A nanobody against a Lewinellaceae bacteriocin immunity protein

Our target was a bacteriocin immunity protein from Lewinellaceae: MSINEILQAQFLEVVENQLRMDDPAETRLTLERLEQAGYSRQDSKKMISACVAVAIADTLSSNEPFDEARYIKNLNRLPDLPE

The starting nanobody, numbered sequentially along its chain: EVQLQASGGGLVQAGGSLRLSCAASGRPISRYIVAWFRQAPGKEREFVTAIFGGGGITSYTDSVKGRFTISRDNAKNTVYLEMNSLKPEDTAVYYCATYRYRVVDYGVYEITEEYWGQGTQVTVSS

The two are predicted to dock like this:
Amino acid sequence: MSINEILQAQFLEVVENQLRMDDPAETRLTLERLEQAGYSRQDSKKMISACVAVAIADTLSSNEPFDEARYIKNLNRLPDLPE
Amino acid sequence: EVQLQASGGGLVQAGGSLRLSCAASGRPISRYIVAWFRQAPGKEREFVTAIFGGGGITSYTDSVKGRFTISRDNAKNTVYLEMNSLKPEDTAVYYCATYRYRVVDYGVYEITEEYWGQGTQVTVSS
Repeated sequence: MSINEILQAQFLEVVENQLRMDDPAETRLTLERLEQAGYSRQDSKKMISACVAVAIADTLSSNEPFDEARYIKNLNRLPDLPE
Repeated sequence: EVQLQASGGGLVQAGGSLRLSCAASGRPISRYIVAWFRQAPGKEREFVTAIFGGGGITSYTDSVKGRFTISRDNAKNTVYLEMNSLKPEDTAVYYCATYRYRVVDYGVYEITEEYWGQGTQVTVSS
């Protein structure tokens, strides 16, 4: 398993945990919005996981905690790539 | 530049425990995803566990869940792997690695830094 495949699985696991806990609720709402727009559940989760990946990369660069407000802004921009 | 030193391996009876250490120098380990991989003779290197971010998000391969625990001590710039209930199937050379990435597309990540330590041998006898 390549490092890229490991990262994919790890970030998807974070999305699955958020959905299970309904925390933040915006993850579930975004998944519903994307599915209603015609994206498959799998593709929708993949897009959301990219927002997780950006947020975690920021914590590695900035030494600051996970920025939930920025994460939610990026969720709202989907299907555009997160910033 | 990050230099990694893995240690703590040895010979242990099945059901026993070991703690591996991955000591880093050069940069704060909190700036990286830190992962343990293992490679048994004649097999491909496989992912075991990782810890990432300041929040201590962890992930484990299925075969070690509930038995292995990864942790980080930022003051000592060291990551630990606590291995309990060891099985002969856990016999391998264990490697620690640090990596960083950027997002280039949905589910596509470019590895921007990647450093590997030398391995430490773990042998579990039946």

All structures and binding outcomes here were computed, not measured.

We began with I to F at position 33 and Y to Q at 106. Against the baseline, our starting design, this mutant was predicted to lose on affinity. F33 in CDR1 settled against target L7 and Q10, but Q106 in CDR3 kept only target M47, giving up L81 and a hydrogen bond to P79's backbone.

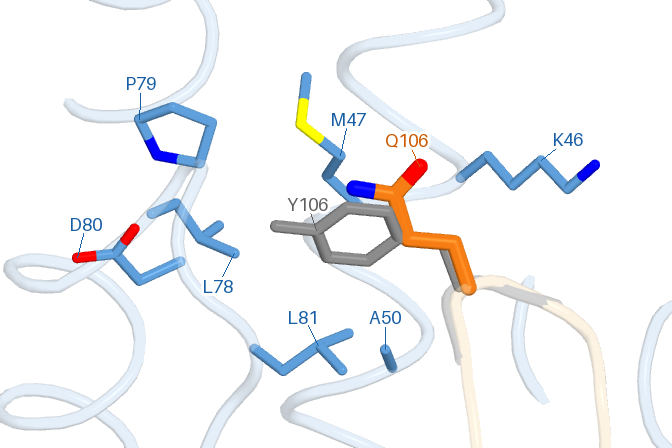
Y to Q at 106 near target M47, P79 and L81, with the old side chain gray, the new orange and the target blue. Only one of the repeated predictions is pictured each time, with dashes for its possible hydrogen bonds; some don't hold up in repeat predictions, and the text doesn't count them.

Next came G to Q at position 107 and Y to H at 109. We expected weaker binding than the baseline's. Q107 added packing against target Q8 and K46, but the smaller, more polar H109 let go of target Q8 and A53.

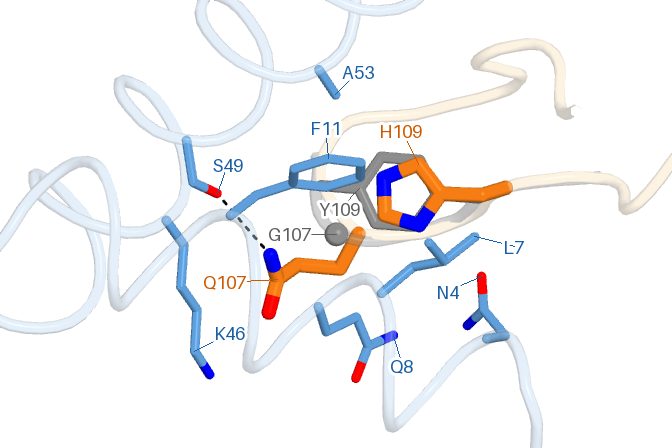
Y to H at 109 and G to Q at 107, near target Q8, F11 and K46.

Then we had S to N at position 59 and Y to L at 101. The prediction labeled this pair affinity-reducing. N59 in CDR2 gained hydrogen bonds to target Q10. Leucine at 101 retained target L7 and F11 but lost A53, A57 and L60, along with tyrosine's backbone hydrogen bonds.

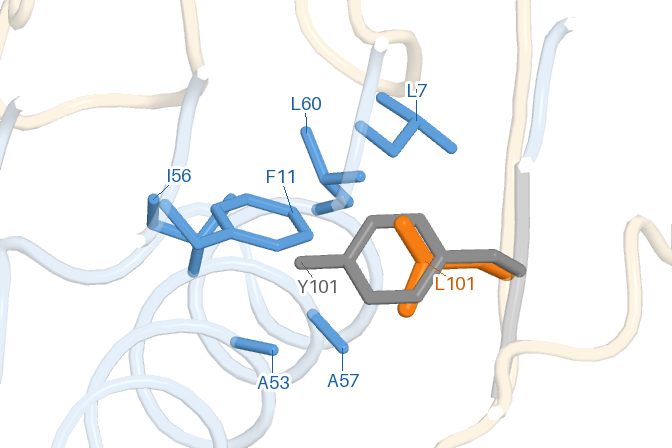
Y to L at 101, near target L7, F11 and A57.

With Y to S at position 99 and V to Y at 104, the modelled mutant performed worse than the baseline. Y99 had covered target I3 and L7, whereas serine scarcely reached I3, and Y104 found no lasting partner. Uncovering that hydrophobic patch may have been the cost.

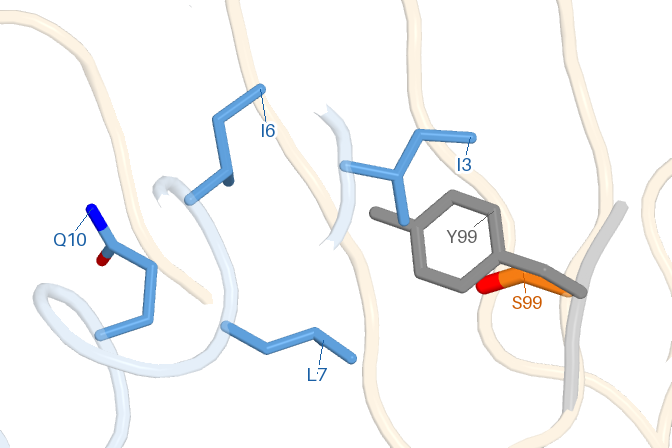
Y to S at 99, near target I3 and L7.

The next mutant combined Y to V at position 106, V to D at 108 and I to V at 111. It was predicted to win on affinity and became the baseline. V106 traded target P79 and L81 for K46 and A50 while keeping M47, so a compact hydrophobic group seemed to suit that helix. D108 still only grazed target N4, and V111 kept target I3. No replacement could be credited alone.

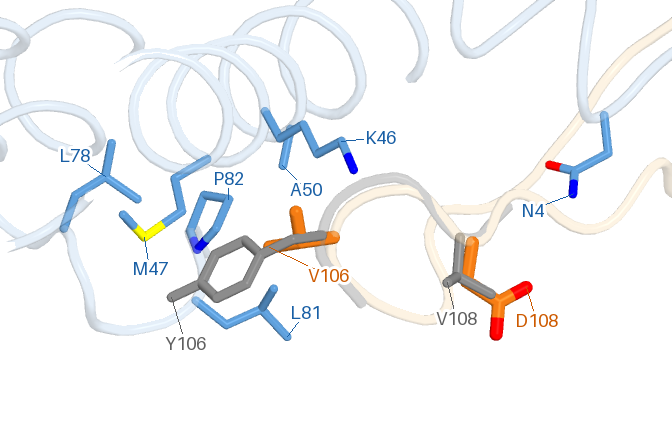
Y to V at 106 and V to D at 108, near target N4, K46, M47 and A50.

For R to M at position 31, Y to K at 32 and Y to H at 109, we expected binding weaker than the new baseline's. M31 lost arginine's hydrogen bond to the backbone of target S61, while K32 remained peripheral. H109 added a hydrogen bond to target N4 but left L7 and A53.

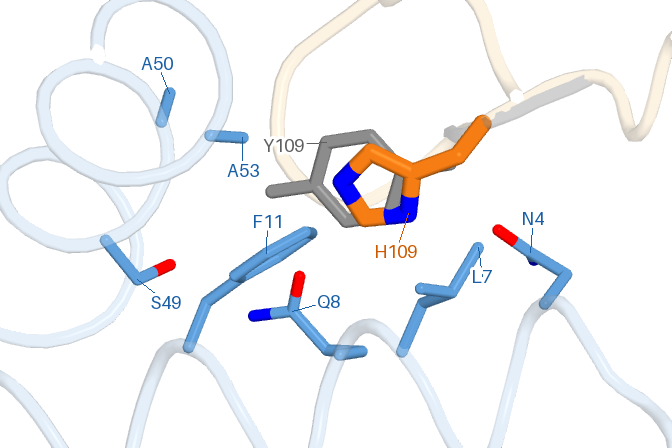
Y to H at 109, near target N4, L7 and A53.

We moved on to I to Y at position 33, G to Q at 53 and G to E at 54. The computed verdict was affinity-reducing. Y33 swapped target L60 for L7 and Q10, Q53 hydrogen-bonded to target N63, and E54 met T59, P65 and F66. Elsewhere, binder I57, S59 and R100 lost contacts, perhaps because the added bulk shifted the fit.

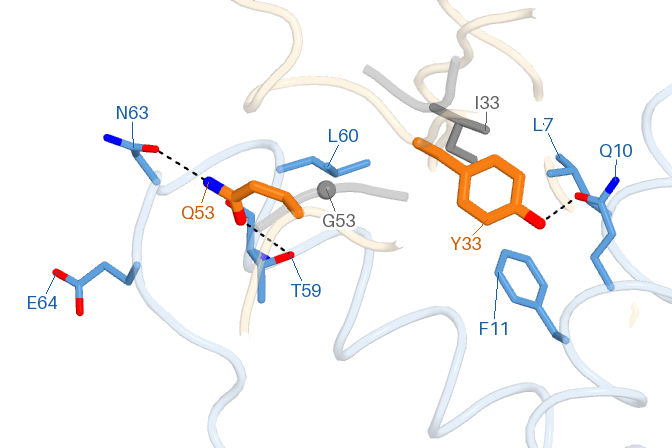
I to Y at 33 and G to Q at 53, near target Q10, L60 and N63.

With S to V at position 59, R to P at 100 and E to S at 114, predicted performance fell below the baseline's. V59 reached target V14 but could not hydrogen-bond to E13. Proline gave up arginine's hold on target L60 and S61, and S114 largely withdrew from target I3.

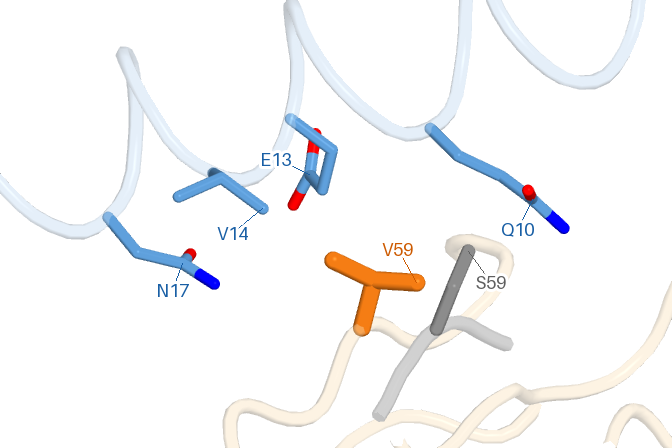
S to V at 59, near target Q10, E13 and V14.

Next were F to V at position 52, G to M at 53 and Y to T at 101. This mutant was predicted to lose heavily on affinity. M53 found target I56, T59 and F66, but V52 released Q10 and F11, and T101 kept only L7. Shrinking both aromatics probably left the hydrophobic center underfilled.

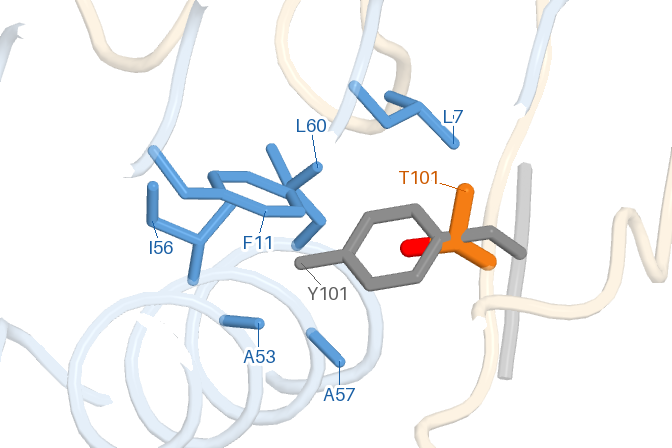
Y to T at 101, near target L7, F11 and L60.

For Y to F at position 101, D to Y at 108 and E to K at 114, we expected weaker binding than the baseline's. F101 kept tyrosine's packing and added target I56, but without a hydroxyl it lost the hydrogen bonds to A53 and A57. Contacts at 108 and 114 were unchanged, although both lost their negative charge.

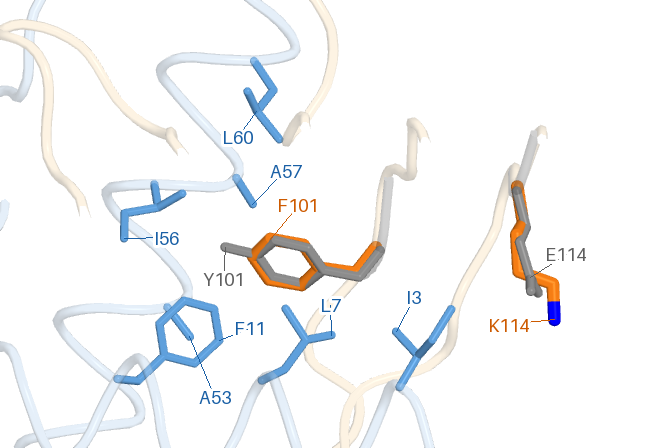
Y to F at 101 and E to K at 114, near target I3, A53 and A57.

Then came Y to F at position 99 and Y to I at 101. The pair was predicted to be affinity-enhancing and was carried forward. Its own contacts did not explain this: F99 held only target I3, and I101 only F11, without tyrosine's hydrogen bonds. Binder I33, G54 and I57 gained contacts with target I56, T59 and V14 respectively, so the nanobody may have reseated.

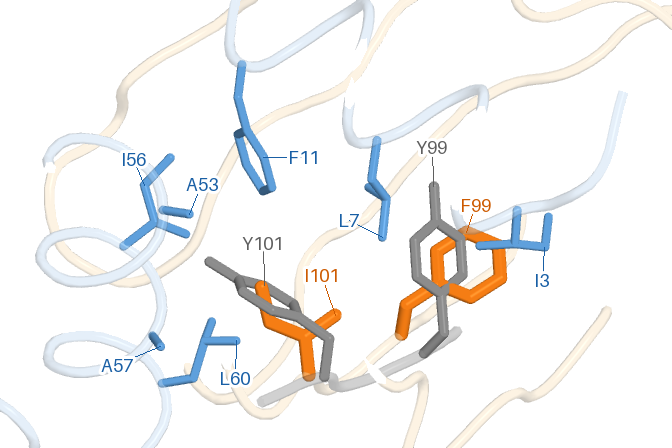
Y to I at 101 and Y to F at 99, near target I3, L7 and F11.

With I to T at position 101 and Y to H at 109, the modelled mutant did worse than that baseline. Polar T101 only brushed target F11, where isoleucine had packed. H109 gained target N4 and L7 packing but lost A53, and binder G107 lost its hydrogen bond to target Q8.

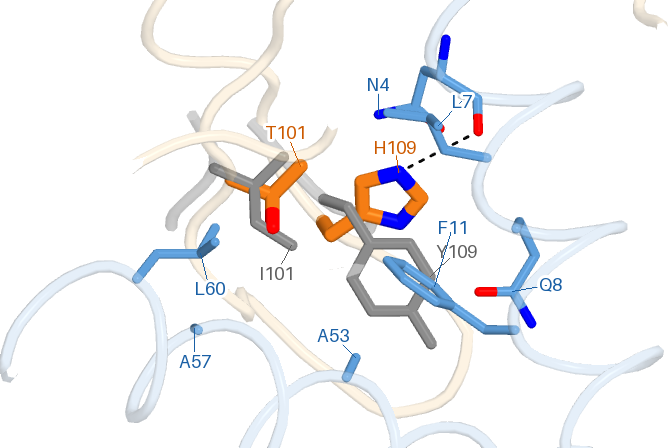
Y to H at 109 and I to T at 101, near target N4, L7 and F11.

We then had I to Y at position 57 and D to G at 105. Against the baseline, a large loss of affinity was predicted. Y57 touched the same target V14 and F66, and D105 had hardly touched anything, so contacts offered little explanation. Glycine might have loosened CDR3.

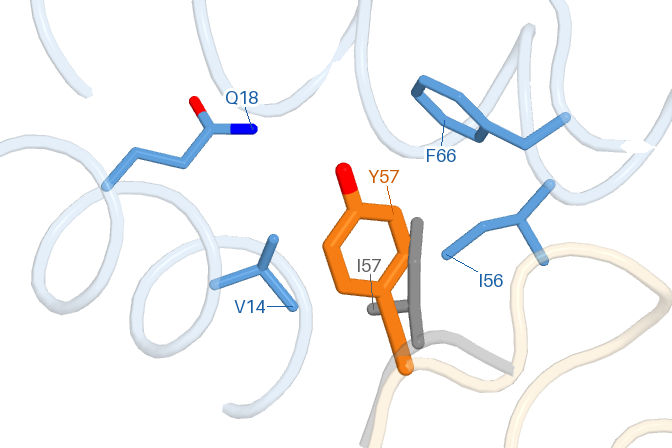
I to Y at 57, near target V14 and F66.

For I to F at position 33 and F to D at 99, we expected far weaker binding than the baseline's. No reliable pose emerged, so new contacts could not be read. I33 had lain against target I56 and L60, and F99 against I3; placing a charge on that greasy surface was one plausible cause.

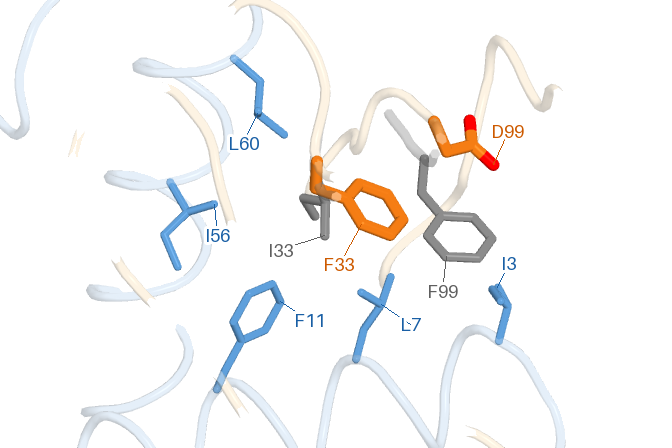
I to F at 33 and F to D at 99, near target I3, L7 and L60.

Next came G to I at position 54 and Y to V at 109. The prediction marked these affinity-enhancing, and the mutant became the baseline. In place of glycine's hydrogen bond to target T59, I54 packed along target N63, E64 and P65 and paired its backbone with F66's. V109 lost target A53 but kept Q8, F11 and its backbone bond to N4. Binder I33 and F99 also gained target L7, so either replacement could have helped.

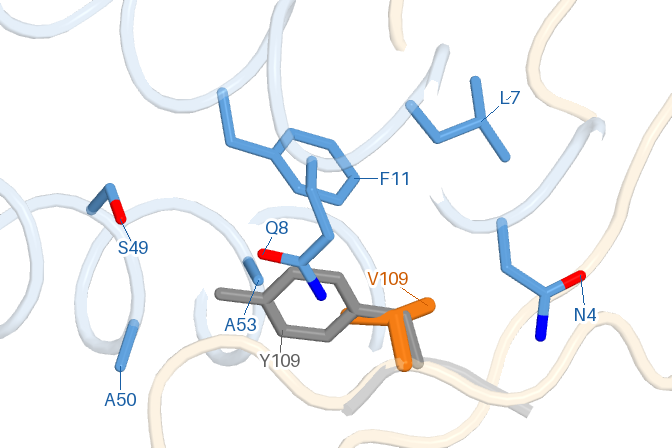
Y to V at 109, near target N4, Q8 and F11.

With S to Y at position 30, G to D at 107 and V to I at 111, predicted performance was worse than the baseline's. D107 formed a salt bridge with target K46, and I111 added target L7. However, Y30 lost serine's hydrogen bond to target N63, and binder I54 lost its backbone pairing with F66, which may have outweighed those gains.

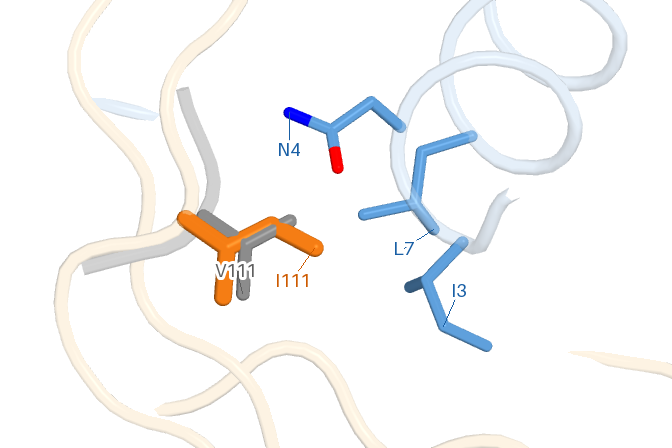
V to I at 111, near target I3, N4 and L7.

The best design therefore carried I54, F99, I101, V106, D108, V109 and V111, and was predicted to bind far better than the start, with a confidently modelled interface: EVQLQASGGGLVQAGGSLRLSCAASGRPISRYIVAWFRQAPGKEREFVTAIFGIGGITSYTDSVKGRFTISRDNAKNTVYLEMNSLKPEDTAVYYCATFRIRVVDVGDVEVTEEYWGQGTQVTVSS

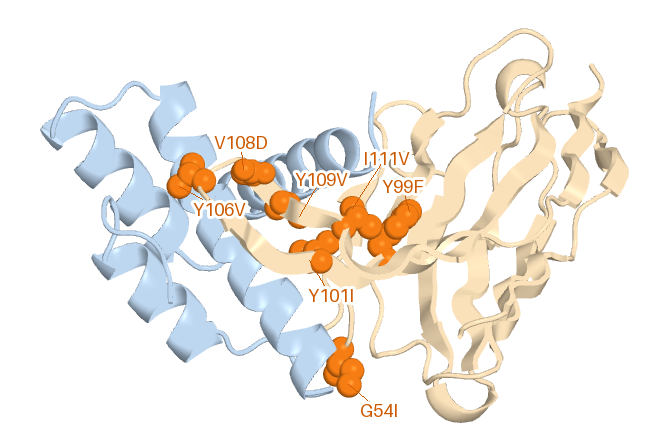
The final complex, with the target pale blue, the binder pale orange and side chains changed from the start as orange spheres.

So what did this target want? The predictions favored hydrophobic cover for its helices: binder F99, V111 and framework F37 on target I3; I33, F52 and I101 across L7, F11, I56 and L60; and V109 on Q8 and F11. At the edges, they favored compact, branched side chains, with binder V106 on target K46 and M47, I57 on V14 and F66, and I54 along the loop from N63 to F66. The best design also kept polar anchors, with binder S30, R31 and R100 hydrogen-bonding around target L60 to N63, and S59 to Q10.

The predictions disfavored mutants with small polar or charged residues at binder 99, threonine at 101, histidine at 109, or aromatics at 33 or 57. Because replacements always came together, each remained a suspect rather than a proven cause, and an extra hydrogen bond or salt bridge did not guarantee better predicted binding.